# Substitutions in a minibinder against a YecA family protein

The target was a YecA family protein from Jeongeupia: MKFKPEPPLSDAELDELAAFLESDATGDECMDLSMLHGFLTAIRVGPAEPEPAAWLAQVWGEAGQTPRFASPAAQQRIEDLILRFYNQLGDELVGEPAAFTPLVYVDEEAGTDIAQQWCYGFMLGTAMAPKAWQPAMDDDEIAQLLAPIFDCADDEAREAMEADGDNLAEFEHELAAALPDIVPVLRAFWLARAEAAAPRVSRRRH

The starting binder was: MRRRRRLKKIKRSSNSEKLIKFLRKLVETLKEKYGPEVLKIFLKRLMRYFSDSPEVVEVLFDLYEESFF

Structure prediction before any mutation:
């Protein structure tokens, strides 16, 4: 059996994609690169695999906000970078050992990691298949693993933390450091459920 | 106007203490909810995912042995 994985995006290719996502060609609701990474991570880690056409549309924001591409070739280039990024994430999540490294921002002045955009993207990814994700919300420990991600994404939860005197920047920094552990555990949870259910699909209990 | 942030890839910490504590708690919950087949698949998958972290693998293997032998 022959395996030919696509190469990971280079740093230059990541910079190219990041620059496009934040350019004047995109609308106000277009994801930035960190948000895109969180979004695609939720899709690749979770129990559903929505079609590329469906989740690509979400990257640009609300429907009808397709970027002003300079040409069909420019569009194909950007879509190819996003699809390779998606494939790279899939390869990192199935790797043994896991090679998953979340892509977050660092506040250059404070030197602390910023997880907000990544977590918001992750939340949007889970929201593409809310019924499929429900079992993770129903498991007390898995839900506790997810809670800081959703709190980090939620403006009201963030405001409540600040109102309570919690250090939001420290919370985000610690959460970013935990993501490399959280994501493989989530993936293992979903895979274990799927594999255990497969031998029992033919069973009928009515 | 440019953002004053840069992108960073976060590497897994060499300190697995919090992960190990969490995994012990999670395994107890999974035993109660999903039964032994789900637990077996979960533990074996995690041992492969964390195969570059010997202390994590050792704990997972101990949890596997305690659950099935």
């Amino acid at each position: 059996m022959k395996f030919k994985p696509e190469p990971p995006l280079s740093d230059a290719e990541l910079d190219e994609l990041a620059a496009f996502l934040e350019s004047d060609a995109t609308g106000d609701e277009c994801m930035d690169l960190s948000m895109l990474h969180g979004f695609l991570t939720a899709i690749r880690v979770g129990p559903a695999e929505p079609e590329p056409a469906a989740w690509l549309a979400q990257v640009w924001g609300e429907a009808g906000q397709t970027p002003r591409f300079a040409s069909p070739a420019a569009q194909q280039r950007i879509e190819d970078l996003i699809l390779r990024f998606y494939n790279q994430l899939g390869d990192e999540l199935v790797g043994e050992p896991a090679a998953f490294t979340p892509l977050v921002y660092v506040d250059e002045e404070a030197g602390t990691d910023i997880a907000q955009q990544w977590c918001y993207g992750f939340m949007l990814g889970t929201a593409m298949a809310p019924k499929a994700w429900q079992p993770a919300m129903d498991d007390d420990e898995i839900a506790q693993l997810l809670a800081p991600i959703f709190d980090c994404a939620d403006d009201e939860a963030r405001e409540a933390m600040e109102a309570d005197g919690d250090n939001l920047a420290e919370f985000e920094h610690e959460l970013a450091a935990a993501l490399p552990d959280i994501v493989p555990v989530l993936r293992a949870f979903w895979l274990a459920r799927a594999e255990a259910a497969a031998p029992r699909v033919s069973r009928r209990r009515h | 106007m440019r953002r004053r942030r840069r992108l960073k890839k976060i590497k897994r910490s060499s300190n697995s203490e919090k992960l190990i504590k969490f995994l012990r708690k999670l395994v107890e919950t999974l035993k109660e909810k999903y039964g032994p087949e789900v637990l077996k698949i979960f533990l074996k998958r995690l041992m492969r995912y964390f195969s570059d972290s010997p202390e994590v693998v050792e704990v997972l293997f101990d949890l596997y042995e305690e659950s099935f032998f």

All structures and binding outcomes here were predicted by computation, and none was measured experimentally.

## K8L

Binder Lys8, in the strand, formed a backbone hydrogen bond with target Val104, rested against Val106 and made a salt bridge with Asp113. When K8L was introduced, binding was predicted to weaken, so the starting design remained the reference for comparison.

Leucine kept the valine contacts but lost the salt bridge, and bridges from binder Lys9 and Arg45 to target Asp11 and Glu195 also disappeared. Leucine may have suited this strand position poorly, although the contacts did not single out a cause.

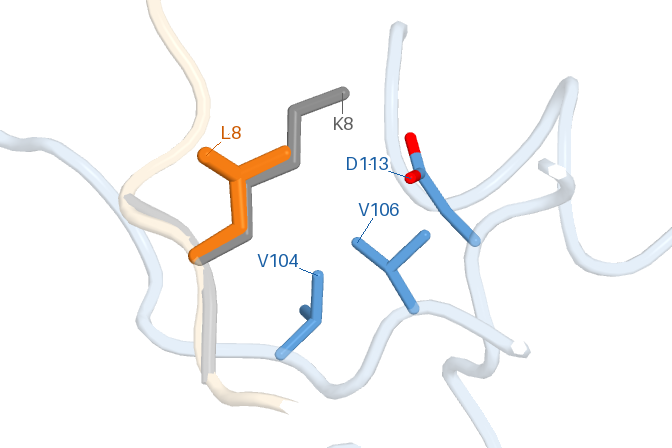
K8L, with the old side chain in gray, the new one in orange, and target Val104, Val106 and Asp113 in blue. In every panel, a dashed line is a polar contact in that particular model; only those that persist from model to model count as bonds in the text.

## K9F

The binder's next strand residue, Lys9, formed a salt bridge with target Asp11. In predicted binding, the K9F variant was improved, and it became the reference.

The ring lay against target Leu14, Thr101 and Leu103. Covering this largely nonpolar patch was probably worth more than the ion pair, since water competes strongly for exposed charges.

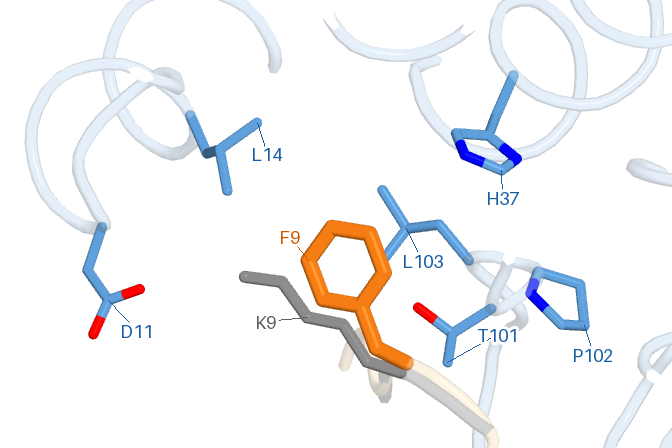
K9F beside target Asp11, Leu14, Thr101 and Leu103.

## L19R

Leu19, in the binder's first helix, touched target Asp181. Carrying L19R, the binder was expected to bind much as before, and the substitution was not kept.

Arginine preserved the contact and added a salt bridge to Asp181, while binder Lys25 and Leu26 lost contact with target Glu141. Gains and losses along the helix may have cancelled.

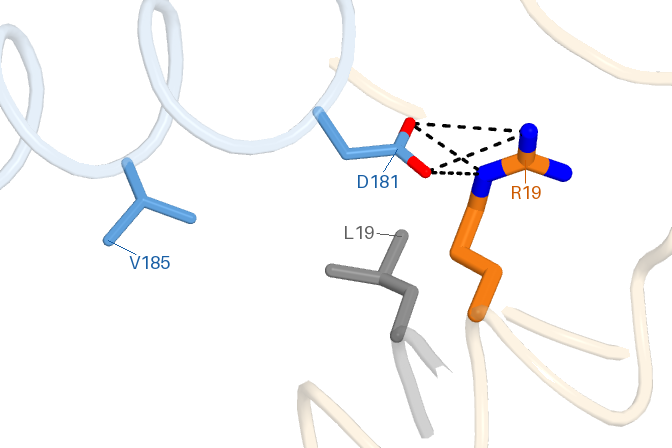
L19R with target Asp181 and Val185.

## K25N

Further along that helix, binder Lys25 lay against target Glu141. With K25N introduced, modelled binding weakened, and the reference kept its lysine.

Asparagine only grazed Glu141, and binder Tyr34 and Ile41 lost their respective contacts with target Phe189 and Ala192. A long, positive side chain probably suited the acidic neighbor better than a short, neutral one.

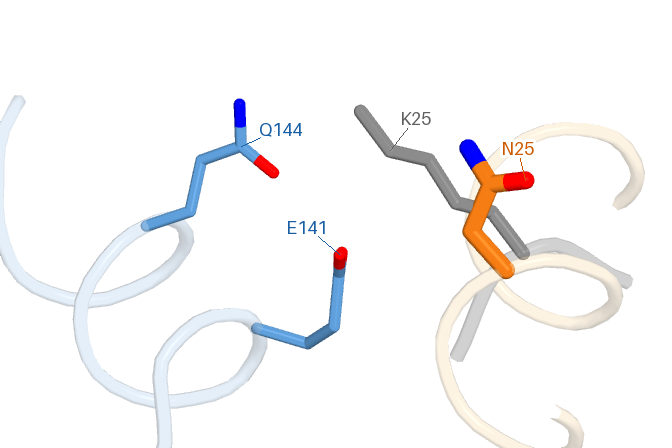
K25N near target Glu141 and Gln144.

## R4V

Binder Arg4, in the loop before the strand, shared a backbone hydrogen bond with target Glu108. The R4V variant was essentially unchanged in computed binding and was set aside.

Valine made no lasting target contact, which suggested that the backbone bond at this position contributed little.

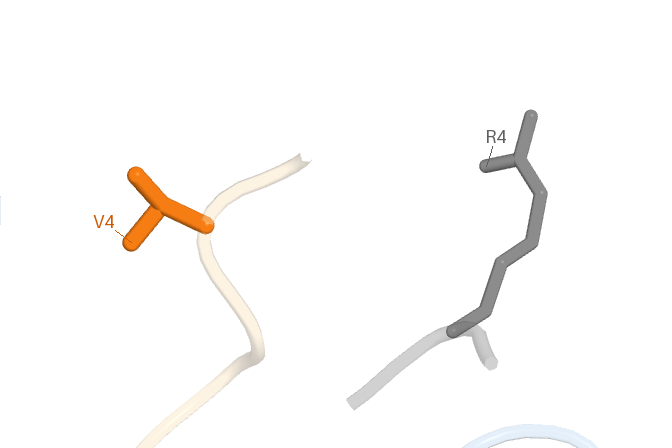
R4V, with the old binder laid onto the new pose and no target residue near enough to draw.

## L30Q

Leu30, in the binder's first helix, only brushed target Asp139. With L30Q, the binder was predicted to bind more readily, and this substitution joined K9F in the reference.

Glutamine touched target Ala192. Elsewhere, binder Phe22 gained contacts with target Asp181 and Ile182, and binder Ile10 with target Pro180, while some other first-helix contacts vanished. The benefit may have come from the helix settling differently, with a polar residue better tolerated near the aspartate.

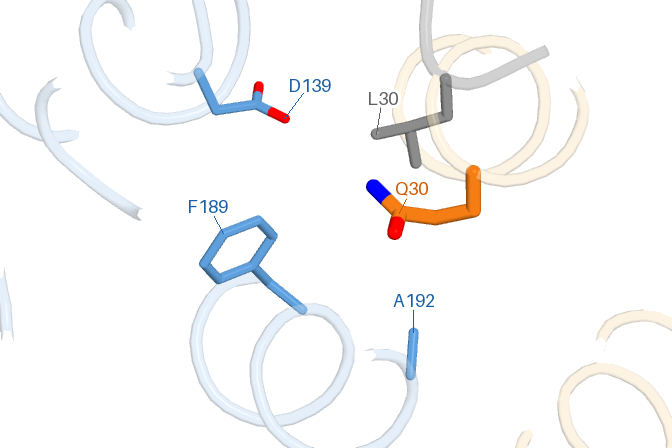
L30Q among target Asp139, Phe189 and Ala192.

## R4K/R5K/R45H

In the binder's opening loop, Arg4 had its backbone bond to target Glu108, while Arg5 paired with target Asp32 and touched Tyr105. Binder Arg45, in the second helix, bridged to target Glu96 and touched Leu191, but sat near the positive Arg187. When R4K/R5K/R45H was introduced, predicted binding improved, and all three substitutions entered the reference.

Lys4 had no stable partner, and Lys5 lay against target Tyr105 and Ile114. His45 contacted target Ala188 and Leu191 and hydrogen-bonded to Glu195. Relief of the repulsion from Arg187 was a plausible contribution, but no substitution could be credited individually.

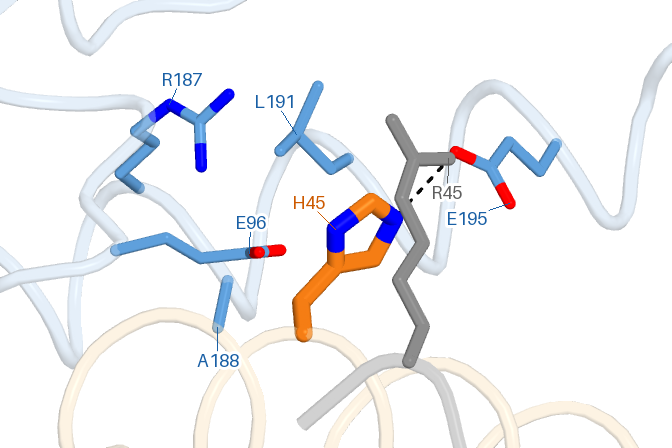
R45H with target Glu96, Arg187, Ala188, Leu191 and Glu195.

## R48E

Arg48, in the binder's second helix, leaned on target Glu96 and formed a salt bridge with it. Predicted binding of the R48E variant was about the same, and the reference stood.

Glutamate had no persistent target contact, and the remaining interface was undisturbed. Tolerance of a charge reversal implied that this salt bridge was dispensable.

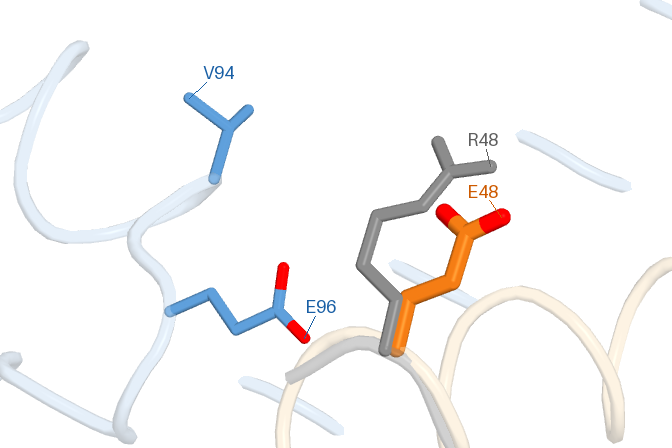
R48E near target Val94 and Glu96.

## F42A

Binder Phe42, also in the second helix, sat against Val185, Ala188 and Phe189 on a target helix. Bearing F42A, the binder was expected to bind far less readily, and the variant was dropped.

Alanine no longer held that surface, and the pose shifted, with binder Phe22 and Leu26 losing target Leu145 and Glu141, respectively. The large ring probably served as a hydrophobic anchor that helped position both binder helices.

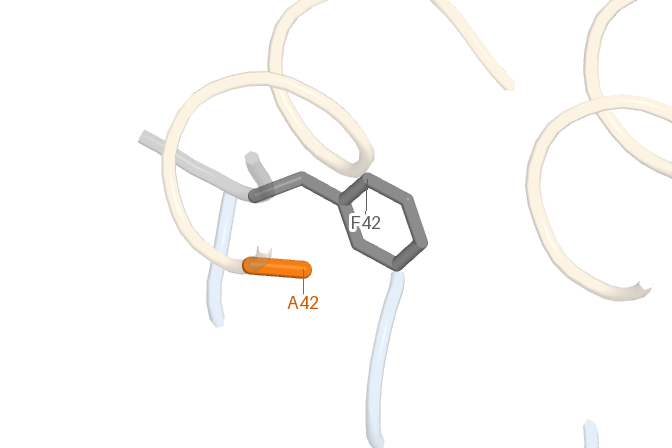
F42A, with the old binder superimposed on the new pose and no target residue within drawing range.

## I10T

Just past the strand, binder Ile10 made a backbone hydrogen bond with target Pro102 and nestled among Pro102, Val104 and Asp113. Once I10T was introduced, computed binding weakened sharply, so isoleucine stayed.

Threonine kept the Pro102 interactions and hydrogen-bonded to Asp113, but lost Val104; binder Phe42 also lost target Val185. Both side chains are beta-branched, so the missing nonpolar bulk was the likely problem, and a new hydrogen bond apparently could not replace it.

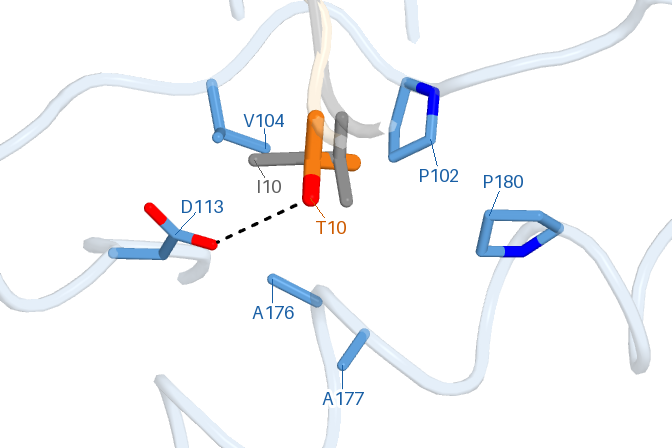
I10T beside target Pro102, Val104 and Asp113.

## F9P/R48E/Y49G

Binder Phe9 covered target Leu14, Thr101 and Leu103, and binder Arg48 paired with target Glu96. Tyr49, in the binder's second helix, touched target Leu93, Gly95, Ala98 and Pro184 and hydrogen-bonded to the backbones of Ala98 and Phe100. In predicted binding, the F9P/R48E/Y49G variant was severely impaired, and it was discarded.

It could not be placed reliably on the target. Because R48E alone had been neutral, suspicion fell on F9P, Y49G or both. Each removed an aromatic ring; proline also tends to disrupt strands, and glycine to destabilize helices.

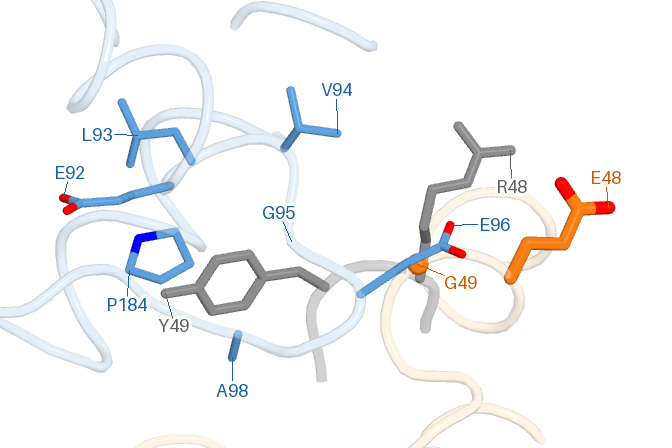
Y49G and R48E, with the variant laid onto the earlier design's pose near target Leu93, Gly95, Glu96, Ala98 and Pro184.

## L46Y

Binder Leu46, a helical turn from Phe42, contacted target Val185 and Ala188. With L46Y, the binder was predicted to bind much less readily, and leucine was retained.

Tyrosine kept only Ala188, and binder Phe42 lost target Val185 and Ala188 while gaining Ala192. The larger, hydroxyl-bearing ring probably crowded a snug nonpolar site and displaced its neighbor.

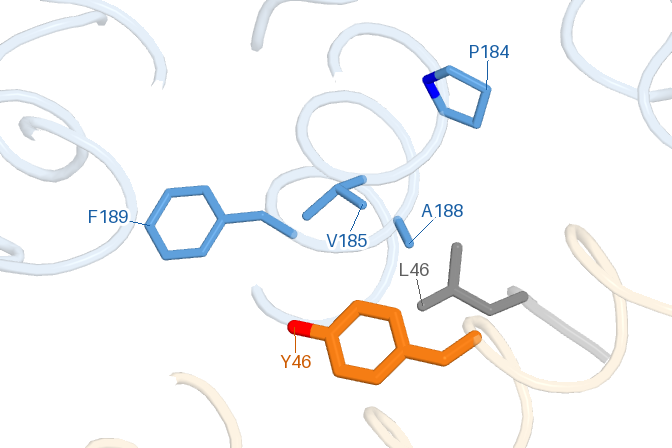
L46Y with target Pro184, Val185, Ala188 and Phe189.

## K8V

Binder Lys8 still had its backbone bond to target Val104, its contact with Val106 and its salt bridge to Asp113. When K8V was introduced, modelled binding stayed about the same, and the reference did not change.

Like leucine earlier, valine kept the Val104 and Val106 interactions without the salt bridge, so the charge appeared inessential. Valine's preference for strands might explain why it fared better, although the two were tried in different references.

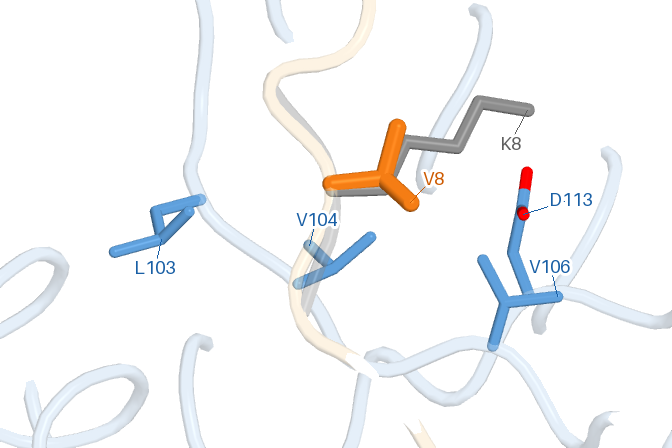
K8V alongside target Leu103, Val104, Val106 and Asp113.

## V38H

Val38, in the binder's second helix, made only glancing contact with target Ala192 and Ala196. Computed binding of the V38H variant was effectively unchanged, and it was not carried forward.

Histidine reached target Ala192 and Arg193, while binder Lys5 lost target Ile114. The position seemed peripheral, with room for a larger residue but little reward for it.

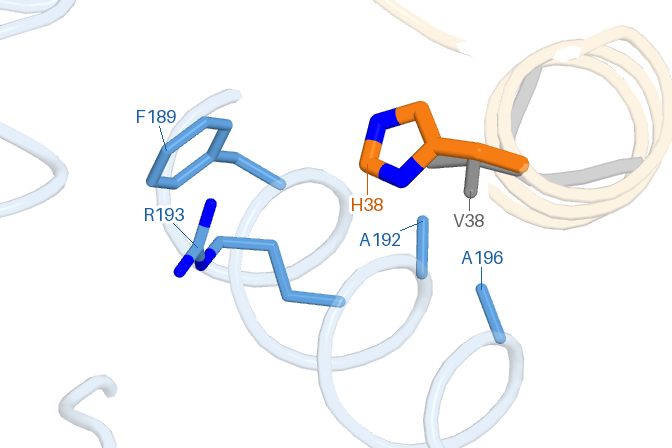
V38H near target Phe189, Ala192, Arg193 and Ala196.

## K11Q/Y34Q/I41Y

Binder Lys11, in a loop, skimmed target Thr101 and Pro180. In the binder's helices, Tyr34 touched and hydrogen-bonded to target Asp139, and Ile41 lay against target Ala192, Glu195 and Ala196. Carrying K11Q/Y34Q/I41Y, the binder was expected to bind about as before, and the reference was retained.

Both glutamines made only faint contacts, so the bond from position 34 was lost, while Tyr41 kept isoleucine's partners. These positions appeared tolerant, though opposing effects could have been hidden.

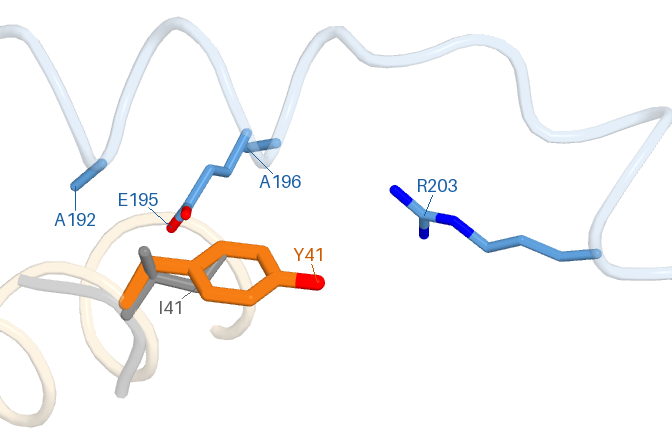
I41Y with target Ala192, Glu195, Ala196 and Arg203.

## L7E

Leu7, in the binder's strand, was tucked against target Leu33, Leu103 and Tyr105. With L7E introduced, predicted binding weakened greatly, and the variant was rejected.

No dependable bound arrangement emerged, so new contacts could not be assigned. Placing a carboxylate against this hydrophobic patch probably carried a heavy cost in lost hydration.

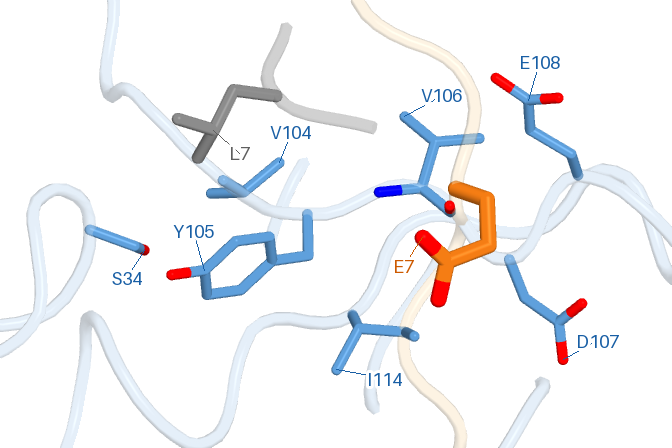
L7E, with the variant laid onto the earlier design's pose near target Ser34, Val104, Tyr105 and Ile114.

## The final design: R4K/R5K/K9F/L30Q/R45H

The best design had a confidently modelled interface and was predicted to bind far better than the start. Its sequence was: MRRKKRLKFIKRSSNSEKLIKFLRKLVETQKEKYGPEVLKIFLKHLMRYFSDSPEVVEVLFDLYEESFF

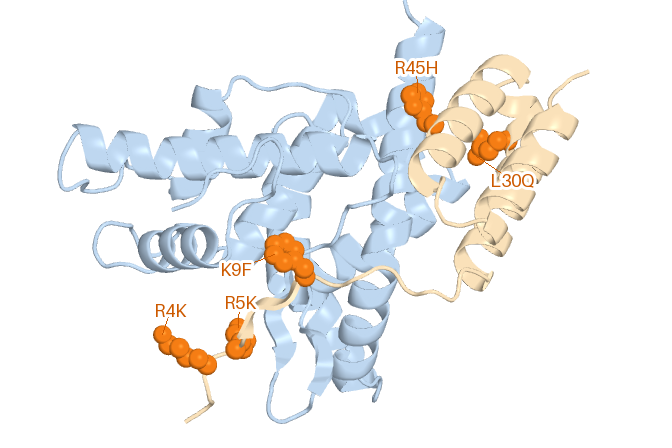
The final complex, with the target in pale blue, the binder in pale orange and side chains differing from the start as orange spheres.

## What the predictions favored

The predictions favored a binder strand paired with the target's backbone from Pro102 to Val106 and supported by hydrophobic side chains: leucine at binder position 7, an aromatic ring at 9 and isoleucine at 10. Against target Val185, Ala188 and Phe189, they favored a large nonpolar ring at binder position 42 beside the more compact Leu46. Binder Tyr49 probably mattered too, although it was never changed alone.

Around these anchors, the preferred binder had lysine at 25 near target Glu141, glutamine at 30 near target Asp139 and, less certainly, histidine at 45 near target Glu195. Adding or removing a salt bridge often made little predicted difference. The changes to avoid were charge or polarity at binder positions 7 and 10, a small residue at 42, a bulky polar ring at 46, and proline at 9 combined with glycine at 49.